Scientist: How does a binder grip a surface where a few leucines lie among many charged side chains, most of them acidic? That is the problem at this site on a bacterial histidine triad (HIT) protein.

The target sequence is: MELHPQLAADCHELGRWPEGTLLLHKNAAVRWFILVPDTDATDLLDALPALQQNLLARCTAISKVLKEDLSYPKVNFGAIGNVVPQLHLHVIGRHQNDPCWPAPVWGHLQESREYEAAEVEGLKELFASRHRLLVDR

The starting minibinder, 86 residues long, is: NKEIEKLIKEIRKKLRKIKSPYREKLYFLFYAVIREGRKYLKKGKNYKKFIKALKEFEKIIDEILPKNDKEALRILKRLFRRLLFP

This is the structural model for those sequences.
């Protein structure tokens, strides 16, 4: 299944799990991961329960990276889909000094920063080493 | 290689002790060094250079642990390019 063009334009691809593709939103002002499941479902809550469980296990792995490795105190989780109908699950590291705390990032993130290439490569390796993400194979 | 695995484990243990804002930058840099090291090995090159890079990273951690956050971030910003983009 191919990524929606807007997701491909807005994100770095970090790698793949059997359940879907892990993306990193390009705005480095917030640590913003997106899991794009390999499914025709457009809403998570309409997916089969087994798929829901597997996707949440992967989202939990992302949350562990944010909290345990990167020391974020809070994670936001959501699926919106009003503009991009392809199902994509946001897992976002938050803290009280981030650019839009306590507001959600959607509609409230005005600051923009870019990742250095080495930072993206480091995140790829972190997920590959710690959570079995398939990267550049 | 057992020496590489041992160094990675030791460095990660030191990183877990760091509770300041620059911990995230250290994690990015650490895993970028690992990724470049693994690419280097995949090209069939001697893993002594990978071990050297890991030891240099560990020395940087030891240098910055007693520093304040501003000084630590300044050191990391300078070294980010030297270790990963020769």
């Amino acid at each position: 299944m191919e990524l929606h063009p807007q997701l491909a334009a807005d994100c770095h691809e970090l790698g793949r799990w059997p359940e879907g593709t892990l993306l990193l939103h390009k705005n480095a002002a917030v640590r913003w991961f997106i899991l794009v499941p390999d499914t025709d479902a457009t809403d998570l809550l309409d997916a089969l329960p087994a798929l829901q469980q597997n996707l949440l296990a992967r989202c939990t792995a992302i949350s562990k990276v944010l909290k345990e490795d990167l020391s974020y105190p809070k994670v936001n989780f959501g699926a919106i889909g009003n503009v991009v109908p392809q199902l994509h699950l946001h897992v976002i590291g938050r803290h009280q000094n981030d650019p839009c705390w306590p507001a959600p990032v959607w509609g409230h993130l005005q600051e923009s920063r870019e990742y250095e290439a080495a930072e993206v490569e480091g995140l790829k390796e972190l997920f590959a080493s710690r959570h079995r993400l398939l990267v550049d194979r | 290689n057992k020496e590489i695995e041992k160094l990675i484990k030791e460095i990660r243990k030191k990183l877990r002790k760091i509770k300041s804002p620059y911990r995230e930058k250290l994690y990015f840099l650490f895993y970028a060094v690992i990724r470049e090291g693994r690419k280097y090995l995949k090209k069939g090159k001697n893993y002594k250079k990978f071990i050297k890079a890991l030891k240099e990273f560990e020395k940087i951690i030891d240098e910055i642990l007693p520093k304040n956050d501003k000084e630590a971030l300044r050191i990391l910003k300078r070294l980010f390019r030297r270790l990963l983009f020769p």

Colleague: It has to cover nonpolar surface while giving nearby charges partners or access to water. The starting binder mainly uses its second helix, which lies against the target's helix from Ala118 to Arg130 and the stretch from Glu68 to Tyr72. All structures and binding changes here are computed predictions, not measurements.

Scientist: What does Arg23 to Leu do in the binder's second helix?

Colleague: It is predicted to bind far worse. Arg23 hydrogen bonds to the target's Ser71 and the backbone of Glu68 and Asp69. A leucine side chain cannot make such bonds, which may be why this design has no reliable placement on the target.

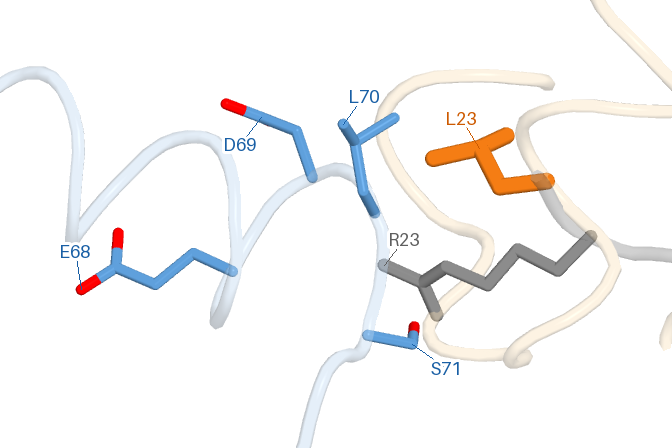
Arg23 to Leu near target Glu68, Asp69 and Ser71, with the old side chain gray, the new one orange and target residues blue. Only one of the repeated predictions is pictured each time, with dashes for its possible hydrogen bonds; the text counts only contacts that most of the models share.

Scientist: And Arg35 to Asn, further along that helix?

Colleague: That is expected to reduce affinity sharply. Arg35 lies against target Glu121 and Glu125 and forms salt bridges with Glu121 and Asp136. No convincing arrangement emerges with asparagine, which is probably too short to cover that surface. The starting design stays.

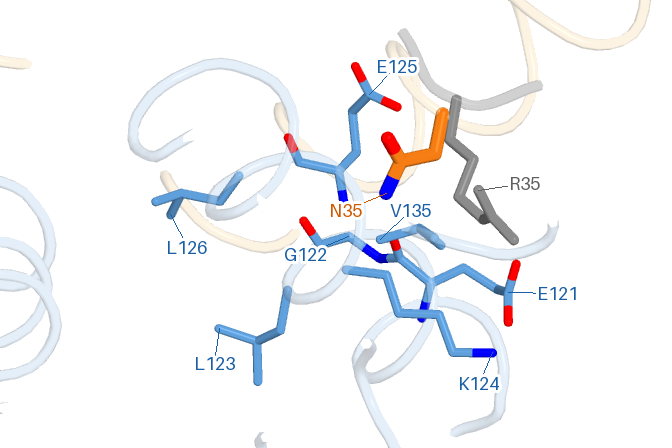
Arg35 to Asn, laid onto the earlier pose, near target Glu121, Lys124 and Glu125.

Scientist: What about Tyr27 to Met?

Colleague: The predicted effect is large and positive. Tyrosine rests against target Asp69 and Leu70, whereas methionine contacts just Leu70. A flexible nonpolar chain may suit the leucine without pressing a ring against the aspartate. This becomes the best design so far, and Met27 carries forward.

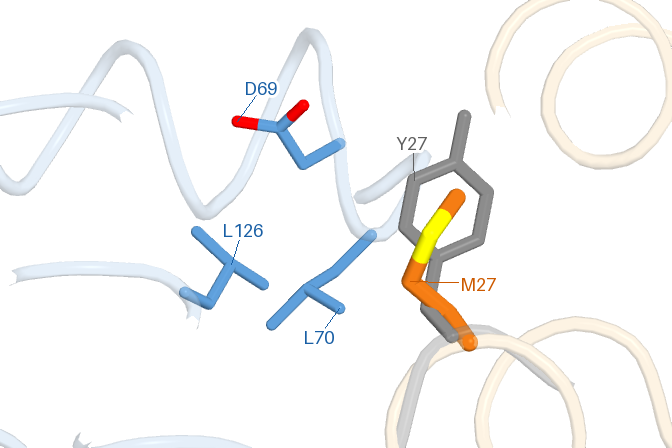
Tyr27 to Met beside target Asp69, Leu70 and Leu126.

Scientist: With Met27 in place, how does Arg12 to Lys fare in the first helix?

Colleague: It is expected to hurt badly. Arg12 leans on target Arg130 despite their like charges, and the lysine design cannot be placed with confidence. Flat guanidinium groups can stack on each other, so shape may matter here in a way that keeping the charge does not satisfy.

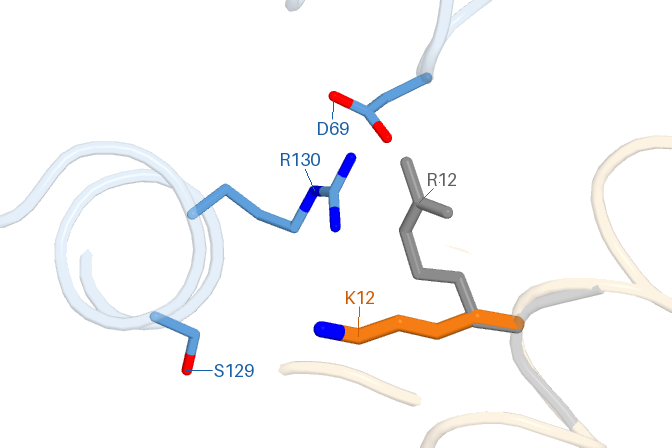
Arg12 to Lys, overlaid on the earlier pose, near target Asp69, Ser129 and Arg130.

Scientist: Back in the second helix, what follows from Tyr31 to Leu?

Colleague: It is predicted to destabilize the complex greatly. The tyrosine covers target Gly122, Glu125 and Leu126. Glycine leaves a shallow space on a helix that a broad ring plausibly fills better than leucine, though the new design's position is too uncertain to show this.

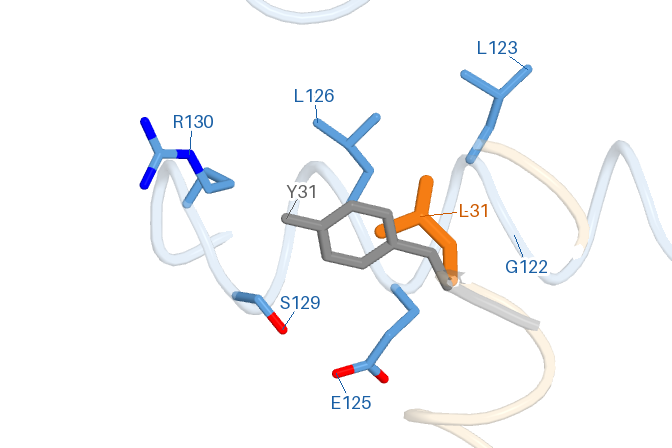
Tyr31 to Leu, superimposed on the earlier pose, near target Gly122, Glu125 and Leu126.

Scientist: And Lys77 to Gln, in the fourth helix?

Colleague: That design is predicted to bind worse. Lys77 only grazes target Glu116, and glutamine makes no lasting contact. Elsewhere, binder Lys25 loses its salt bridge to target Glu119, while Arg23 gains a hydrogen bond to the backbone of target Glu68. Losing positive charge near an acidic surface may matter, but the contacts give no clear explanation.

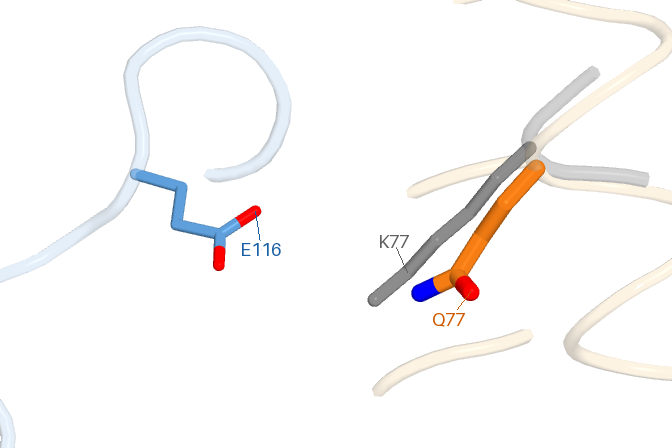
Lys77 to Gln near target Glu116.

Scientist: What happens with Arg23 to Lys?

Colleague: Predicted binding is about the same. Lysine keeps the hydrogen bond to target Ser71, suggesting that a long, positive donor suffices here. Binder Arg16 gains salt bridges to target Glu68 and Asp69, while Lys25 loses its bridge to Glu119. The best design so far keeps Arg23.

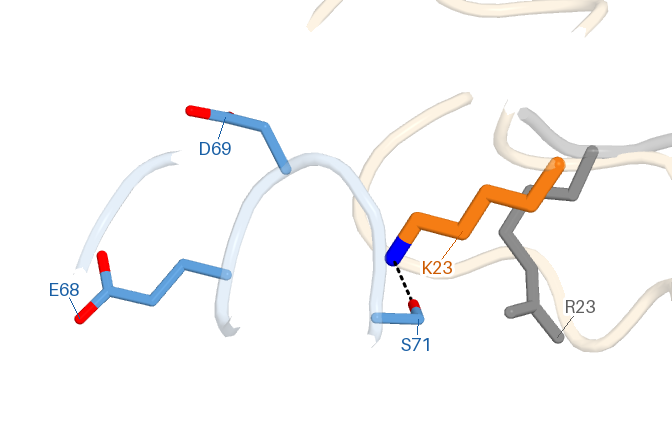
Arg23 to Lys beside target Glu68, Asp69 and Ser71.

Scientist: How about Arg16 to Ser together with Glu24 to Asp?

Colleague: The predicted effect is strongly negative. Arg16, in the first helix, hydrogen bonds to the backbone of target Glu68 and sits near Arg130. Glu24, in the second, forms a salt bridge with target Arg31 and both touches and hydrogen bonds to Tyr72. The altered binder has no dependable placement, and this pair alone cannot show which substitution is responsible.

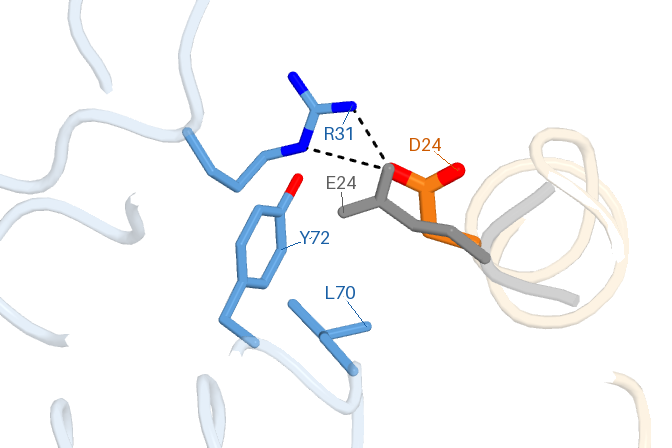
Glu24 to Asp near target Arg31, Leu70 and Tyr72.

Scientist: What does reversing a charge with Arg12 to Glu do?

Colleague: It is expected to reduce affinity greatly. Glutamate might seem a natural partner for target Arg130, yet no trustworthy complex results. Taken with the lysine design, this suggests that arginine's own packing outweighs the repulsion between like charges.

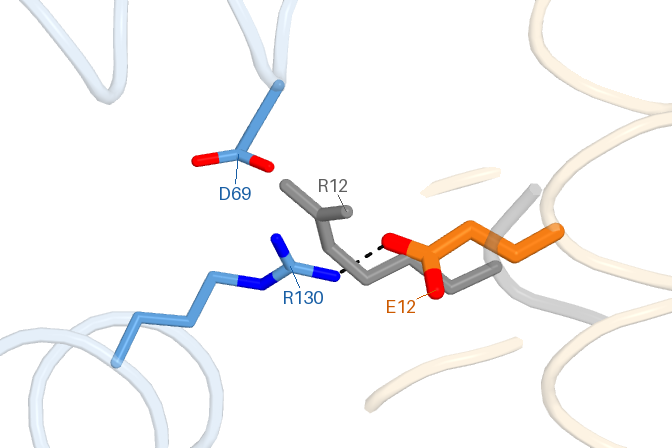
Arg12 to Glu near target Asp69 and Arg130.

Scientist: And Arg35 to Phe?

Colleague: This is predicted to bind better. The salt bridge to target Glu121 goes, but the ring keeps contact with Glu121 and Glu125 and adds Lys124 and Arg137. It probably rests on the carbon portions of those charged side chains, while removing a positive charge beside Lys124. Elsewhere, binder Arg16 gains a bridge to target Asp69, Lys25 loses its bridge, and binder Glu36 and Arg38 come near like charges. Phe35 joins Met27 in the best design so far.

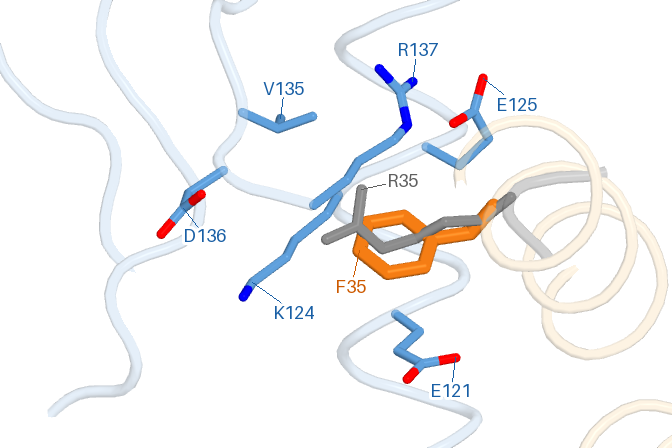
Arg35 to Phe among target Glu121, Lys124, Glu125 and Arg137.

Scientist: What about its neighbor, Glu36 to Gln?

Colleague: The predicted effect is neutral. Glu36 touches target Glu121, acid against acid, and glutamine replaces that with a hydrogen bond. The pairing looks more favorable, but perhaps water already screens the repulsion. Glu36 stays.

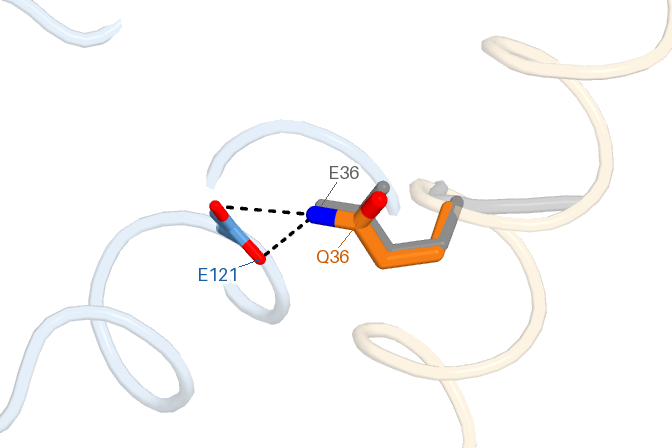
Glu36 to Gln beside target Glu121.

Scientist: How do Phe35 to Leu and Lys39 to Gln fare together?

Colleague: They are expected to hurt severely. Phe35 spans target Glu121, Lys124, Glu125 and Arg137, and binder Lys39 also rests against Arg137. With both replaced, the binder's position is unresolved. Smaller side chains may cover too little of this patch, but the blame cannot be assigned to either substitution.

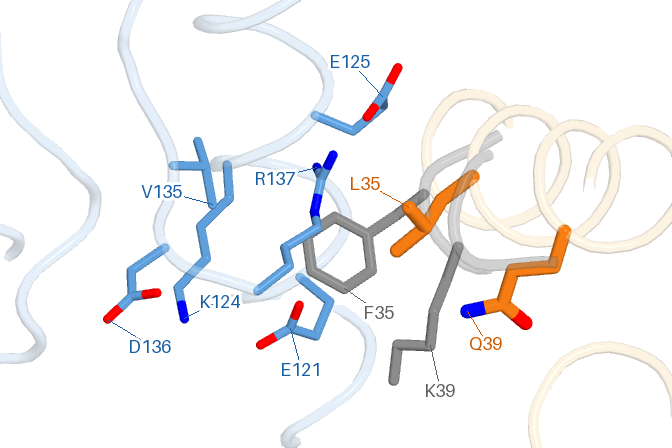
Phe35 to Leu and Lys39 to Gln near target Glu121, Lys124, Glu125 and Arg137.

Scientist: And Arg38 to Asn, in the same helix?

Colleague: That is predicted to destabilize the complex. Arg38 forms a salt bridge with target Glu125, hydrogen bonds to Ser129 and lies against Arg137. Asparagine still touches Arg137 and hydrogen bonds to Glu125, but loses the charge pairing and Ser129. Those losses apparently outweigh binder Lys25 regaining its bridge to target Glu119 and Glu24 meeting target Leu70.

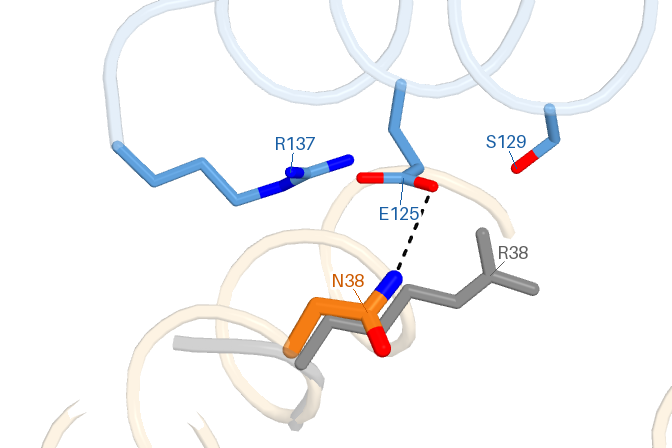
Arg38 to Asn near target Glu125, Ser129 and Arg137.

Scientist: What does Glu24 to Asp do by itself?

Colleague: It is predicted to bind far worse, with no well-defined complex. Aspartate keeps the charge but is one carbon shorter, probably too short to engage target Arg31 and Tyr72 as glutamate does. This substitution could account for the earlier paired result, though Arg16 to Ser remains untested alone.

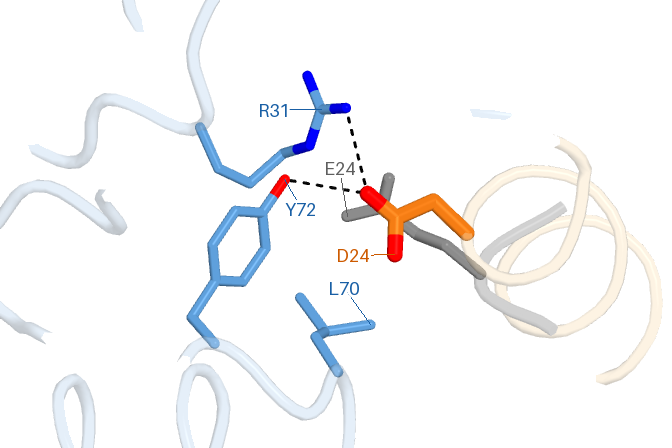
Glu24 to Asp beside target Arg31, Leu70 and Tyr72.

Scientist: What about Phe28 to Ile with Asp62 to Glu?

Colleague: Together they are expected to enhance affinity. Ile28 keeps phenylalanine's contacts with target Leu70, Glu119 and Leu123, gives up Arg31 and adds Gly122. Binder Glu24 now touches target Leu70, Tyr31 reaches target Ser129, and Arg16 is no longer close to target Arg130. Position 62, in the third helix, has no persistent target contact either way. A closer fit around isoleucine is plausible, but neither substitution is isolated. Both carry forward.

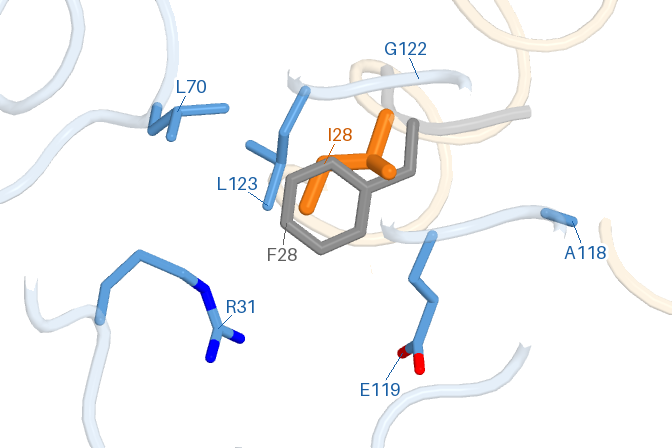
Phe28 to Ile among target Arg31, Leu70, Glu119, Gly122 and Leu123.

Scientist: And Lys59 to Arg, in the third helix?

Colleague: Expected affinity is essentially unchanged. Neither side chain stays in contact with the target, and the charge is the same, so the interface presumably has little to respond to. Lys59 stays.

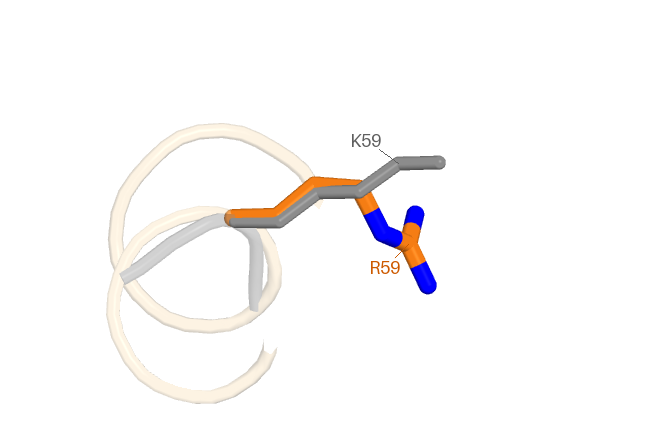
Lys59 to Arg, with no target residue close enough to be drawn.

Scientist: Which design is best overall?

Colleague: The one combining Tyr27 to Met, Phe28 to Ile, Arg35 to Phe and Asp62 to Glu. It is predicted to bind far better than the start, with a confidently modelled interface.

Its sequence is: NKEIEKLIKEIRKKLRKIKSPYREKLMILFYAVIFEGRKYLKKGKNYKKFIKALKEFEKIIEEILPKNDKEALRILKRLFRRLLFP

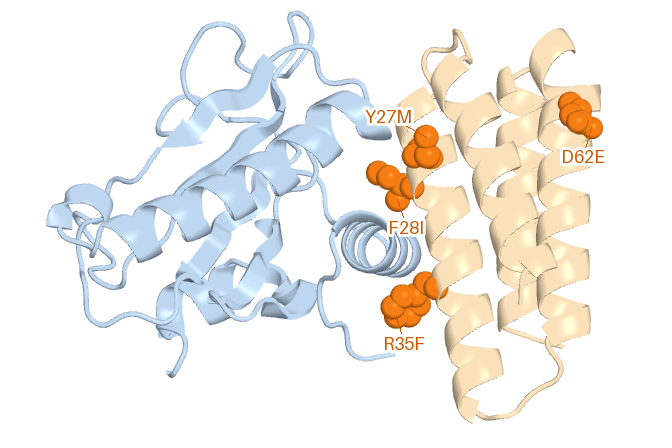
The whole final complex, with the target pale blue, the binder pale orange and side chains that differ from the start as orange spheres.

Scientist: So what does this target want from a binder?

Colleague: The predictions favor a helix with a nonpolar center: methionine at 27 against target Leu70, isoleucine at 28 against Leu70 and Leu123, and tyrosine at 31 over Gly122 and Leu126. The evidence for isoleucine comes only from a paired substitution. At 35 they favor an aromatic ring, even though the target side chains around it are charged.

Around that center they favor long polar side chains: glutamate at 24 for target Arg31 and Tyr72, arginine at 38 for Glu125 and Ser129, and arginine at 12, which in the final design touches target Arg130 and pairs with Asp69. Position 23 accepts arginine or lysine, although it makes no steady contact in the final complex.

They argue against leucine at 23 or 31 and against shortening to aspartate at 24 or asparagine at 35 or 38. They also warn against judging by charge alone: keeping a charge need not preserve predicted binding, and removing a like-charge contact need not improve it.